# A nanobody against an oyster C-type lectin domain

A lone phenylalanine stood out at the site, the only aromatic residue on a helix and neighbouring loops rich in small side chains. The target was a C-type lectin domain-containing protein from oysters (Ostreidae), and the binder was a 122-residue nanobody. All structures and changes in binding were computed, and none was checked by experiment.

Target sequence: MIKIVIVLVALTTFASTERVCNDGWVPYNNQCYLFSTSADNFANAVAICSGEGSNLVEVRTAEEEAWIWLQSLIRRFKILWIGLTDVVNQNKYVYPSSGRKPIYTNWEKGQPQIGTNEDCAALQSGSRKWHDYPCNRKMHYICKKPAKHYV

Starting nanobody: QVQLQESGGGLVQPGGSLRLSCSASGSDFRIYAAGWYRQALGKQRELVANISSSGSTDYIDSVKGRFTISRDNAKNMVYLQMNSLKPEDTAVYFCNALVILYDGIPRLALYWGQGTQVTVSS

The two are predicted to dock like this:
Amino acid sequence: MIKIVIVLVALTTFASTERVCNDGWVPYNNQCYLFSTSADNFANAVAICSGEGSNLVEVRTAEEEAWIWLQSLIRRFKILWIGLTDVVNQNKYVYPSSGRKPIYTNWEKGQPQIGTNEDCAALQSGSRKWHDYPCNRKMHYICKKPAKHYV
Amino acid sequence: QVQLQESGGGLVQPGGSLRLSCSASGSDFRIYAAGWYRQALGKQRELVANISSSGSTDYIDSVKGRFTISRDNAKNMVYLQMNSLKPEDTAVYFCNALVILYDGIPRLALYWGQGTQVTVSS
């Protein structure tokens, strides 16, 4: 008596994991970026980005910054907020979302200015360098969140 | 963690006044900046007023001269005095606060209240 063992052939699905961004968001390196259409102060930029389920962009690498800089030139942003501030502990710039110091920095020589009321960091498009500014100044900004996986 | 609670909403006739309050509660925090937002039926939430850590204020044009934002840091309170109310001010009003948390590595976090209804109608 021959026992026939039915081996179920598993269908291999070629479902690729896709990373996508919502309408109006720009994909880059598995992230989604939203470029502001208006200028706002630092606190409002943080709040707006949070309302989008995202963060004010926290620049992590030179490669990310180069891409952000190019996007800012295309949009004619002269200056933009980056998610870096010393409001928690004067002269200690940290990412606002985590409180951690950045590994990558790109401060202009002599920046940030010590002992000033300029507690928020911005990227200047002309120099490609960071400066600190008064946090109530209105600037363009960028929101960032991870791209969604579709499985 | 921090919780925000709005109060002081209600029904008022045109030209009337309301005072909204936002109470922040929790441990090991400080309010850095705060704001009032509103959302009318069928519309997106919009900024109304904000107040910085130094007490500097900013308003949208439609409320300038009628609304005043203020804060009491000792009580962790944020207020919105609304005078000369108009039917177009009818909305759910939300407070938010960007706070400094000290319950670990000091950091910033944003909190929202649940909202309070303001209705301006005869």

Numbering ran sequentially along each chain. Every mutation was made in the nanobody, on the best design so far, called the baseline. The starting design had no reliable pose on the target.

## 1. Asp58 and Ile105

The first step put threonine in place of Asp58 in CDR2 and glutamine in place of Ile105 in CDR3. Neither original had assignable contacts. Scored against the target, the variant showed a predicted loss in affinity. Its placement was also uncertain, leaving no structural explanation.

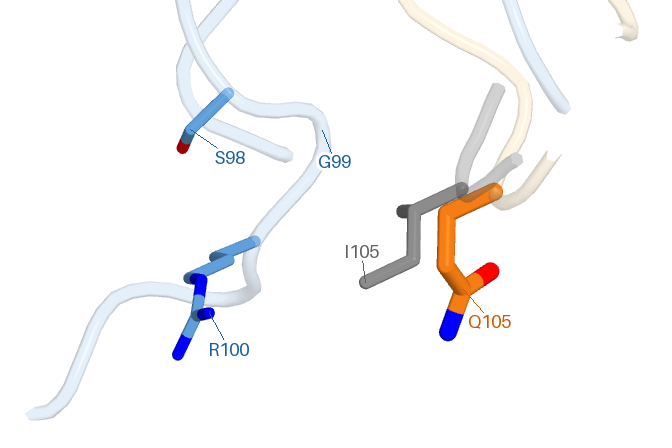
Glutamine (orange) in place of Ile105 (gray), with target Ser98, Gly99 and Arg100 (blue). Only one of the repeated predictions is pictured each time, with dashes for its possible hydrogen bonds; the text counts only contacts that most of the models share.

## 2. Ala33

Isoleucine went in place of Ala33, a CDR1 residue with no known partners. The predicted effect on binding was negative. The bulkier side chain produced no dependable pose from which to read a cause.

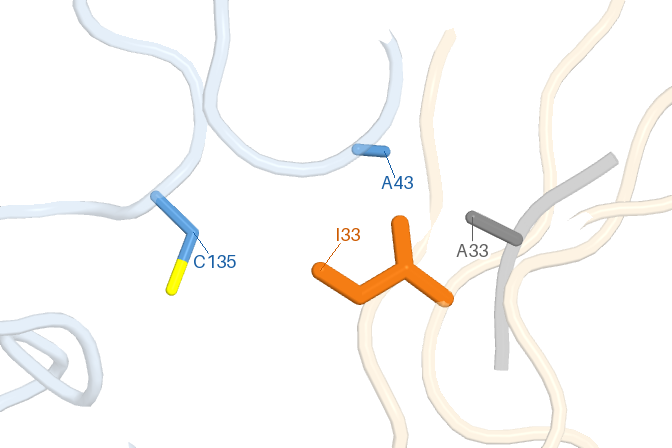
Isoleucine in place of Ala33, with target Ala43 and Cys135.

## 3. Tyr32 and Leu98

This step tried threonine in place of Tyr32 in CDR1 and phenylalanine in place of Leu98 in CDR3, both without defined contacts. The variant seemed, in the model, to bind less strongly than the baseline. Docking remained unresolved, and neither mutation could be singled out.

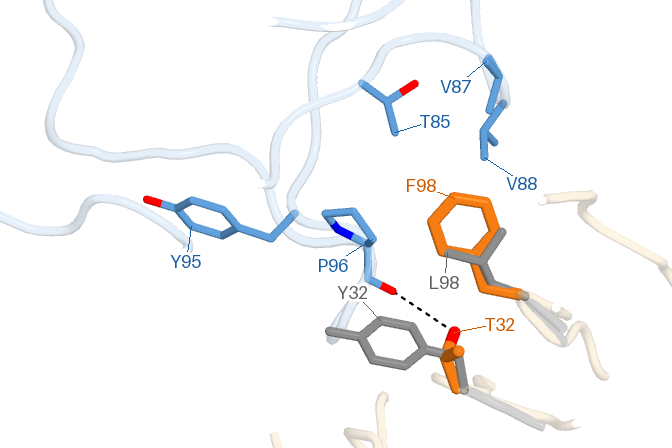
Threonine in place of Tyr32 and phenylalanine in place of Leu98, with the old binder laid onto the new pose near target Val87, Val88 and Pro96.

## 4. Leu108 and Leu110

CDR3 received glutamate in place of Leu108 and arginine in place of Leu110, whose partners were unknown. The calculation gave a loss in affinity. Charges had replaced hydrophobic side chains, but no trustworthy pose showed whether that was the cause.

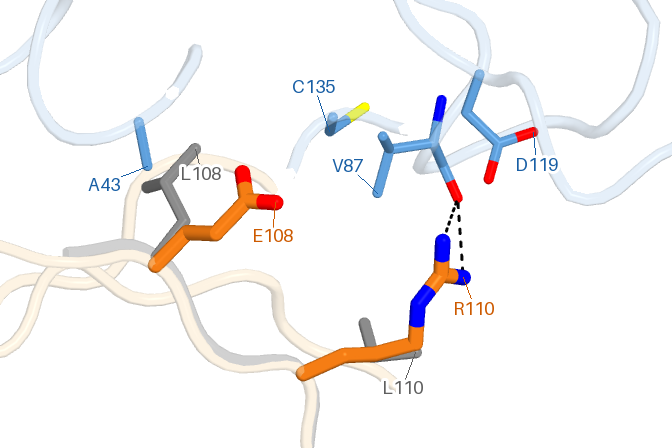
Glutamate in place of Leu108 and arginine in place of Leu110, with the old binder laid onto the new pose near target Ala43, Val87 and Cys135.

## 5. Tyr32 and Ser53

Still on the unplaced starting design, tryptophan went in place of Tyr32 and asparagine in place of Ser53 in CDR2. The computed effect on binding was positive, and this became the baseline.

A defined pose emerged, with Trp32 against target Phe42, Val87 and Cys135, while Asn53 found no consistent partner. The broad indole plausibly suited this hydrophobic patch, though it was not tested alone.

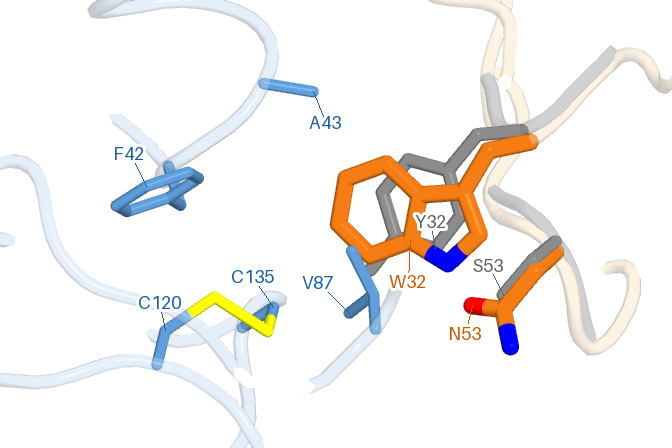
Tryptophan in place of Tyr32 and asparagine in place of Ser53, with target Phe42, Val87 and Cys135.

## 6. Ile105 and Leu108

Next came glutamate in place of Ile105 and valine in place of Leu108. Ile105 had touched target Gly99. Leu108 had rested on target Val87, Val88 and Pro96, with a main-chain hydrogen bond to that proline. The variant was predicted to bind far less strongly than the baseline.

The pose became unreliable again. Valine may have been too short for the hydrophobic loop surface, or the new acid may have been unwelcome.

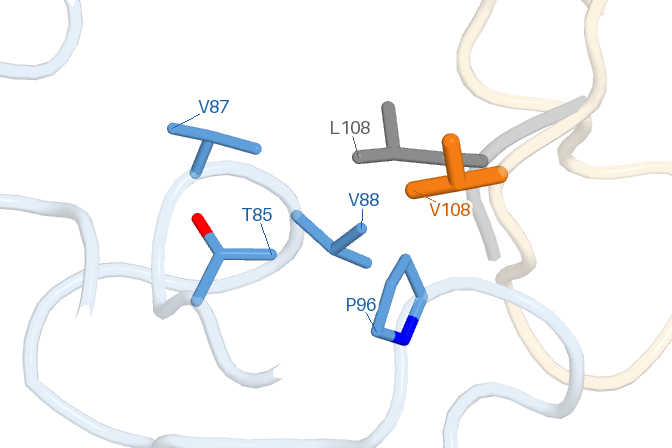
Valine in place of Leu108, laid onto the earlier design's pose, with target Val87, Val88 and Pro96.

## 7. Asn53

Arginine went in place of Asn53, which had made no lasting contact. The variant showed a predicted gain in affinity and became the baseline.

Arg53 reached target Glu118 and formed a salt bridge. Trp32 gained a hydrogen bond to the same glutamate, and nanobody Leu98 and Ile100 met target Val46 and Val87, respectively. Nanobody Leu47 lost its packing on target Asn44, and Asn50 its hydrogen bond to target Asn41. The benefit may have come from this wider resettling as much as from the charge pair.

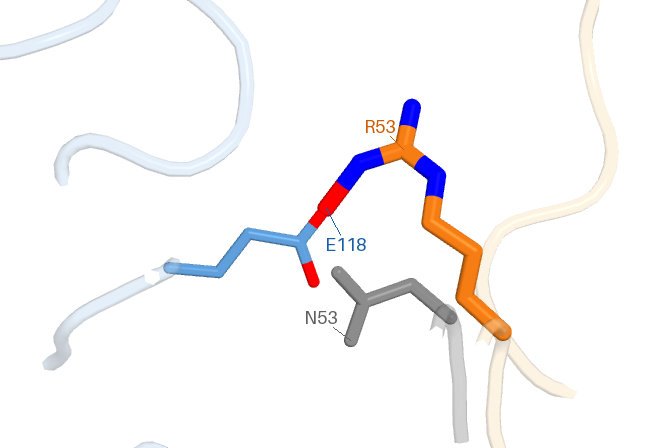
Arginine in place of Asn53, with target Glu118.

## 8. Ile105 and Leu110

This step put arginine in place of Ile105, which lay against target Gly99 and Arg100, and proline in place of Leu110, which touched target Ala47. The modelled effect on binding was strongly positive, and both mutations were carried forward.

Arg105 kept the same neighbours, despite bringing its positive charge near target Arg100. Pro110 sat on target Val46 and Ser50. Framework Tyr37 gained packing on target Ala47 and Ile48, and nanobody Leu47 regained target Asn44, although Leu108 left target Val88. A compact, rigid proline may have helped the framework settle against the helix, but the mutations were not separated.

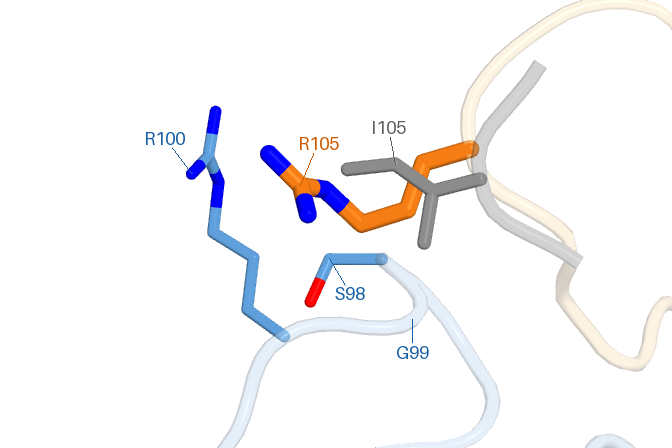
Arginine in place of Ile105, with target Ser98, Gly99 and Arg100.

## 9. Pro110

Histidine went in place of Pro110, the residue on target Val46 and Ser50. The variant was expected to bind far less strongly than the baseline.

His110 touched target Ala47 and hydrogen-bonded to Ser50 but missed Val46. Nanobody Asn96 lost target Ala47, while Leu108 recovered target Val88. The new hydrogen bond apparently could not replace proline's fit or its restraint on the backbone.

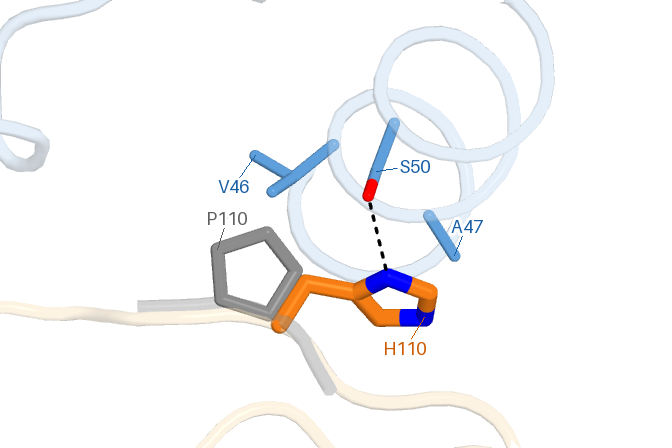
Histidine in place of Pro110, with target Val46, Ala47 and Ser50.

## 10. Asp58 and Arg107

Asparagine went in place of Asp58, which had a salt bridge to target Lys138, and lysine in place of Arg107, which touched target Ser98. Scoring predicted essentially no change in affinity, so the baseline stayed.

Asn58 hydrogen-bonded to the same lysine, and Lys107 stayed on the serine. Tyr37 lost target Ile48, and Asn50 lost target Asn44. Both conservative replacements kept their partners, which probably explained the tolerance.

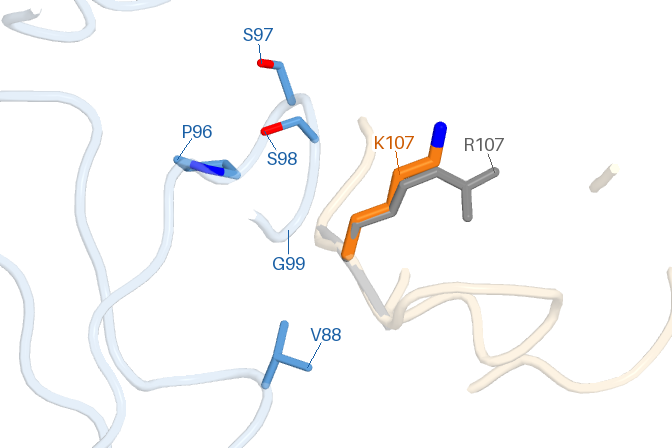
Lysine in place of Arg107, with target Pro96, Ser97 and Ser98.

## 11. Arg105

Glutamine went in place of Arg105, which lay along target Gly99 and the like-charged Arg100. The predicted effect on binding was neutral, and arginine was retained.

Gln105 touched target Gly99 and hydrogen-bonded to its backbone. Removing the charge brought no evident benefit, suggesting that any repulsion was mild or offset by packing.

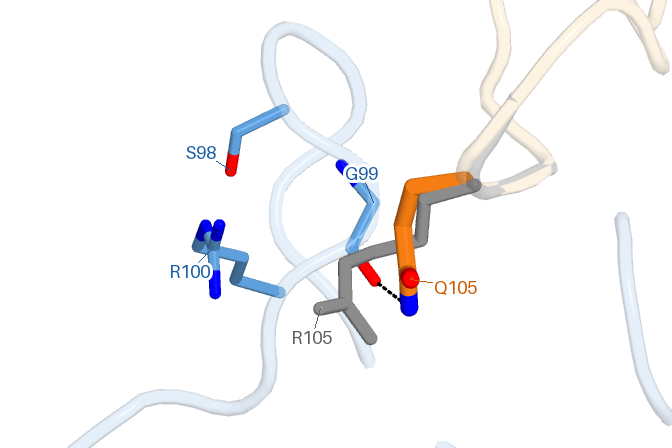
Glutamine in place of Arg105, with target Ser98, Gly99 and Arg100.

## 12. Arg105

The same position, beside target Gly99 and Arg100, then received histidine in place of Arg105. The variant was modelled as binding about as strongly as the baseline, which stayed.

His105 kept both neighbours and hydrogen-bonded to target Arg100. This tolerance hinted that Pro110 had mattered more in step 8, although isoleucine was never restored at 105 to check.

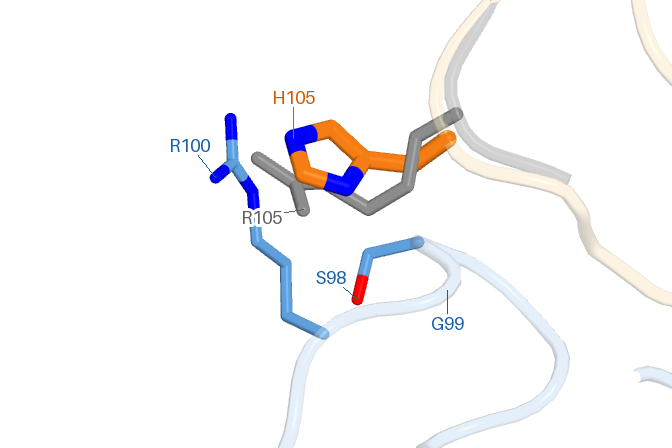
Histidine in place of Arg105, with target Ser98, Gly99 and Arg100.

## 13. Arg53 and Pro106

Alanine went in place of Arg53, the salt-bridge partner of target Glu118, and arginine in place of Pro106, which touched target Val88. Predicted affinity was essentially unchanged, and neither mutation was kept.

Ala53 only grazed the glutamate, Arg106 still lay on the valine, and Trp32 lost target Phe42. Either the salt bridge was dispensable by this stage or Arg106 compensated for it.

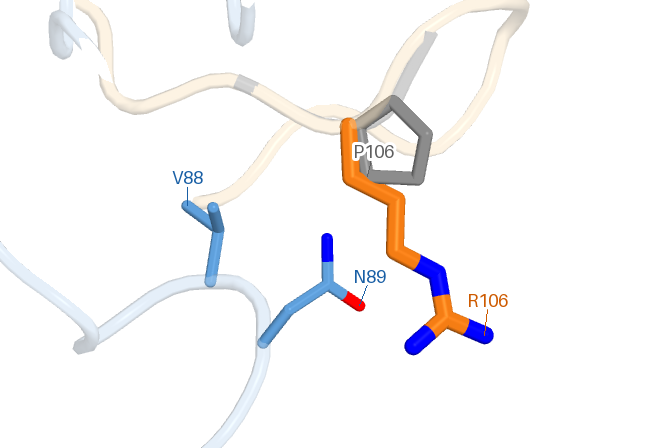
Arginine in place of Pro106, with target Val88 and Asn89.

## 14. Ile100 and Pro110

In CDR3, lysine went in place of Ile100, which covered target Val87 and Val88, and isoleucine in place of Pro110, on target Val46 and Ser50. The computed effect on binding was negative.

Lys100 kept both valines, hydrogen-bonded to the Val87 backbone and formed a salt bridge with target Glu118. Ile110 added target Ala47, and Tyr102 reached target Val88. However, nanobody Asn96 lost target Ala47, as it had with His110, and Leu108 lost its main-chain bond to target Pro96. Extra bulk at 110 may have displaced CDR3, though the lysine could also have been responsible.

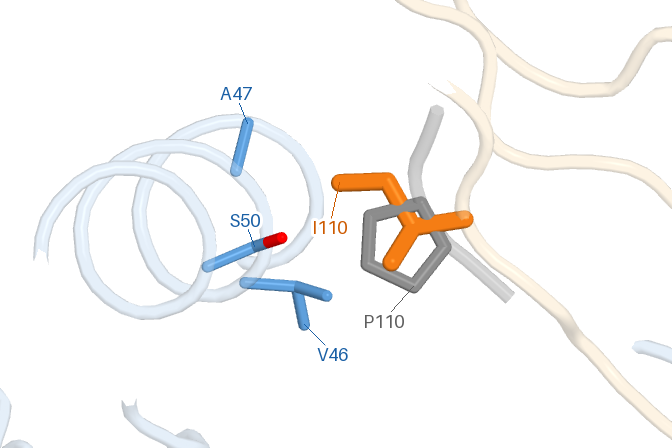
Isoleucine in place of Pro110, with target Val46, Ala47 and Ser50.

## 15. Asn50 and Asn96

Phenylalanine went in place of Asn50 in CDR2, which touched target Asn44, and serine in place of Asn96 in CDR3, which touched target Ala47. The variant was predicted to bind about as strongly as the baseline and was not adopted.

Phe50 spread across target Asn41, Ala43 and Asn44, while Ser96 scarcely reached Ala47. Framework Trp112 traded its hydrogen bond to target Ser50 for one to the Ala47 backbone. Trp32 lost target Phe42, and Tyr37 lost target Ala47. Gains and losses probably cancelled.

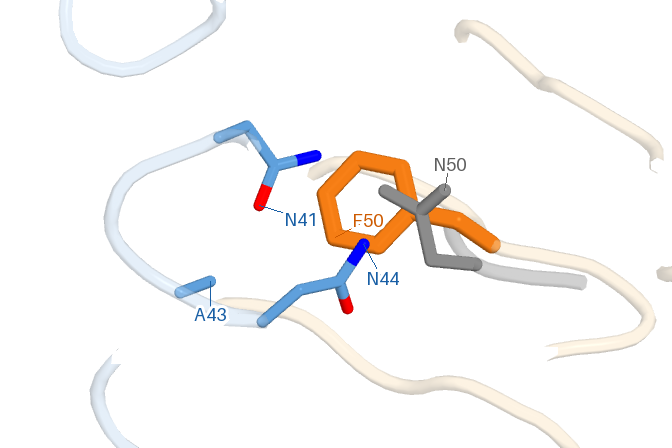
Phenylalanine in place of Asn50, with target Asn41, Ala43 and Asn44.

## What the target favored

The best design came from step 8 and carried Trp32, Arg53, Arg105 and Pro110. It had a confidently modelled interface and was predicted to bind far better than the start.

Final nanobody: QVQLQESGGGLVQPGGSLRLSCSASGSDFRIWAAGWYRQALGKQRELVANISRSGSTDYIDSVKGRFTISRDNAKNMVYLQMNSLKPEDTAVYFCNALVILYDGRPRLAPYWGQGTQVTVSS

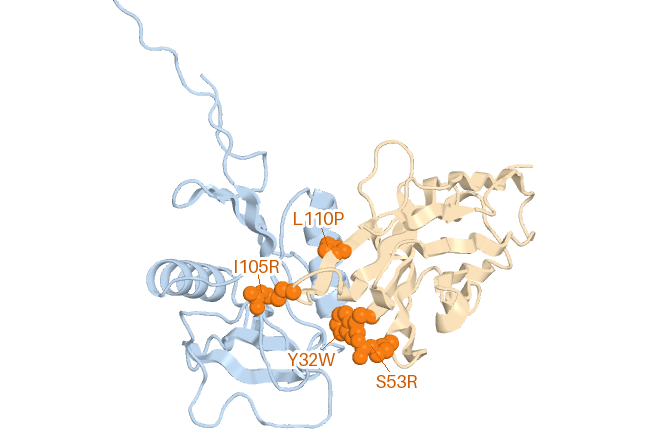
The whole final complex, with the target pale blue, the nanobody pale orange and side chains differing from the start as orange spheres.

The predictions favored a large aromatic at nanobody position 32, where tryptophan covered target Phe42, Ala43, Val87 and Cys135 and hydrogen-bonded to Glu118. The clearest preference was for compact proline at 110, against target Val46 and Ser50. Nanobody Tyr37, Leu98 and Trp112 also lined that helix, while hydrophobic Ile100 and Leu108 covered the target loops around Val87 and Pro96.

The polar partners looked more forgiving. Arginine at 53 and aspartate at 58 complemented target Glu118 and Lys138, but neither salt bridge appeared essential, and position 105 accepted arginine, glutamine or histidine.

The predictions argued against histidine at 110 and, less certainly because the mutations were paired, against isoleucine there, lysine at 100, glutamate at 105, and shortening or charging Leu108. Overall they favored close packing on the helix and the valine-bearing loop over added polar bonds.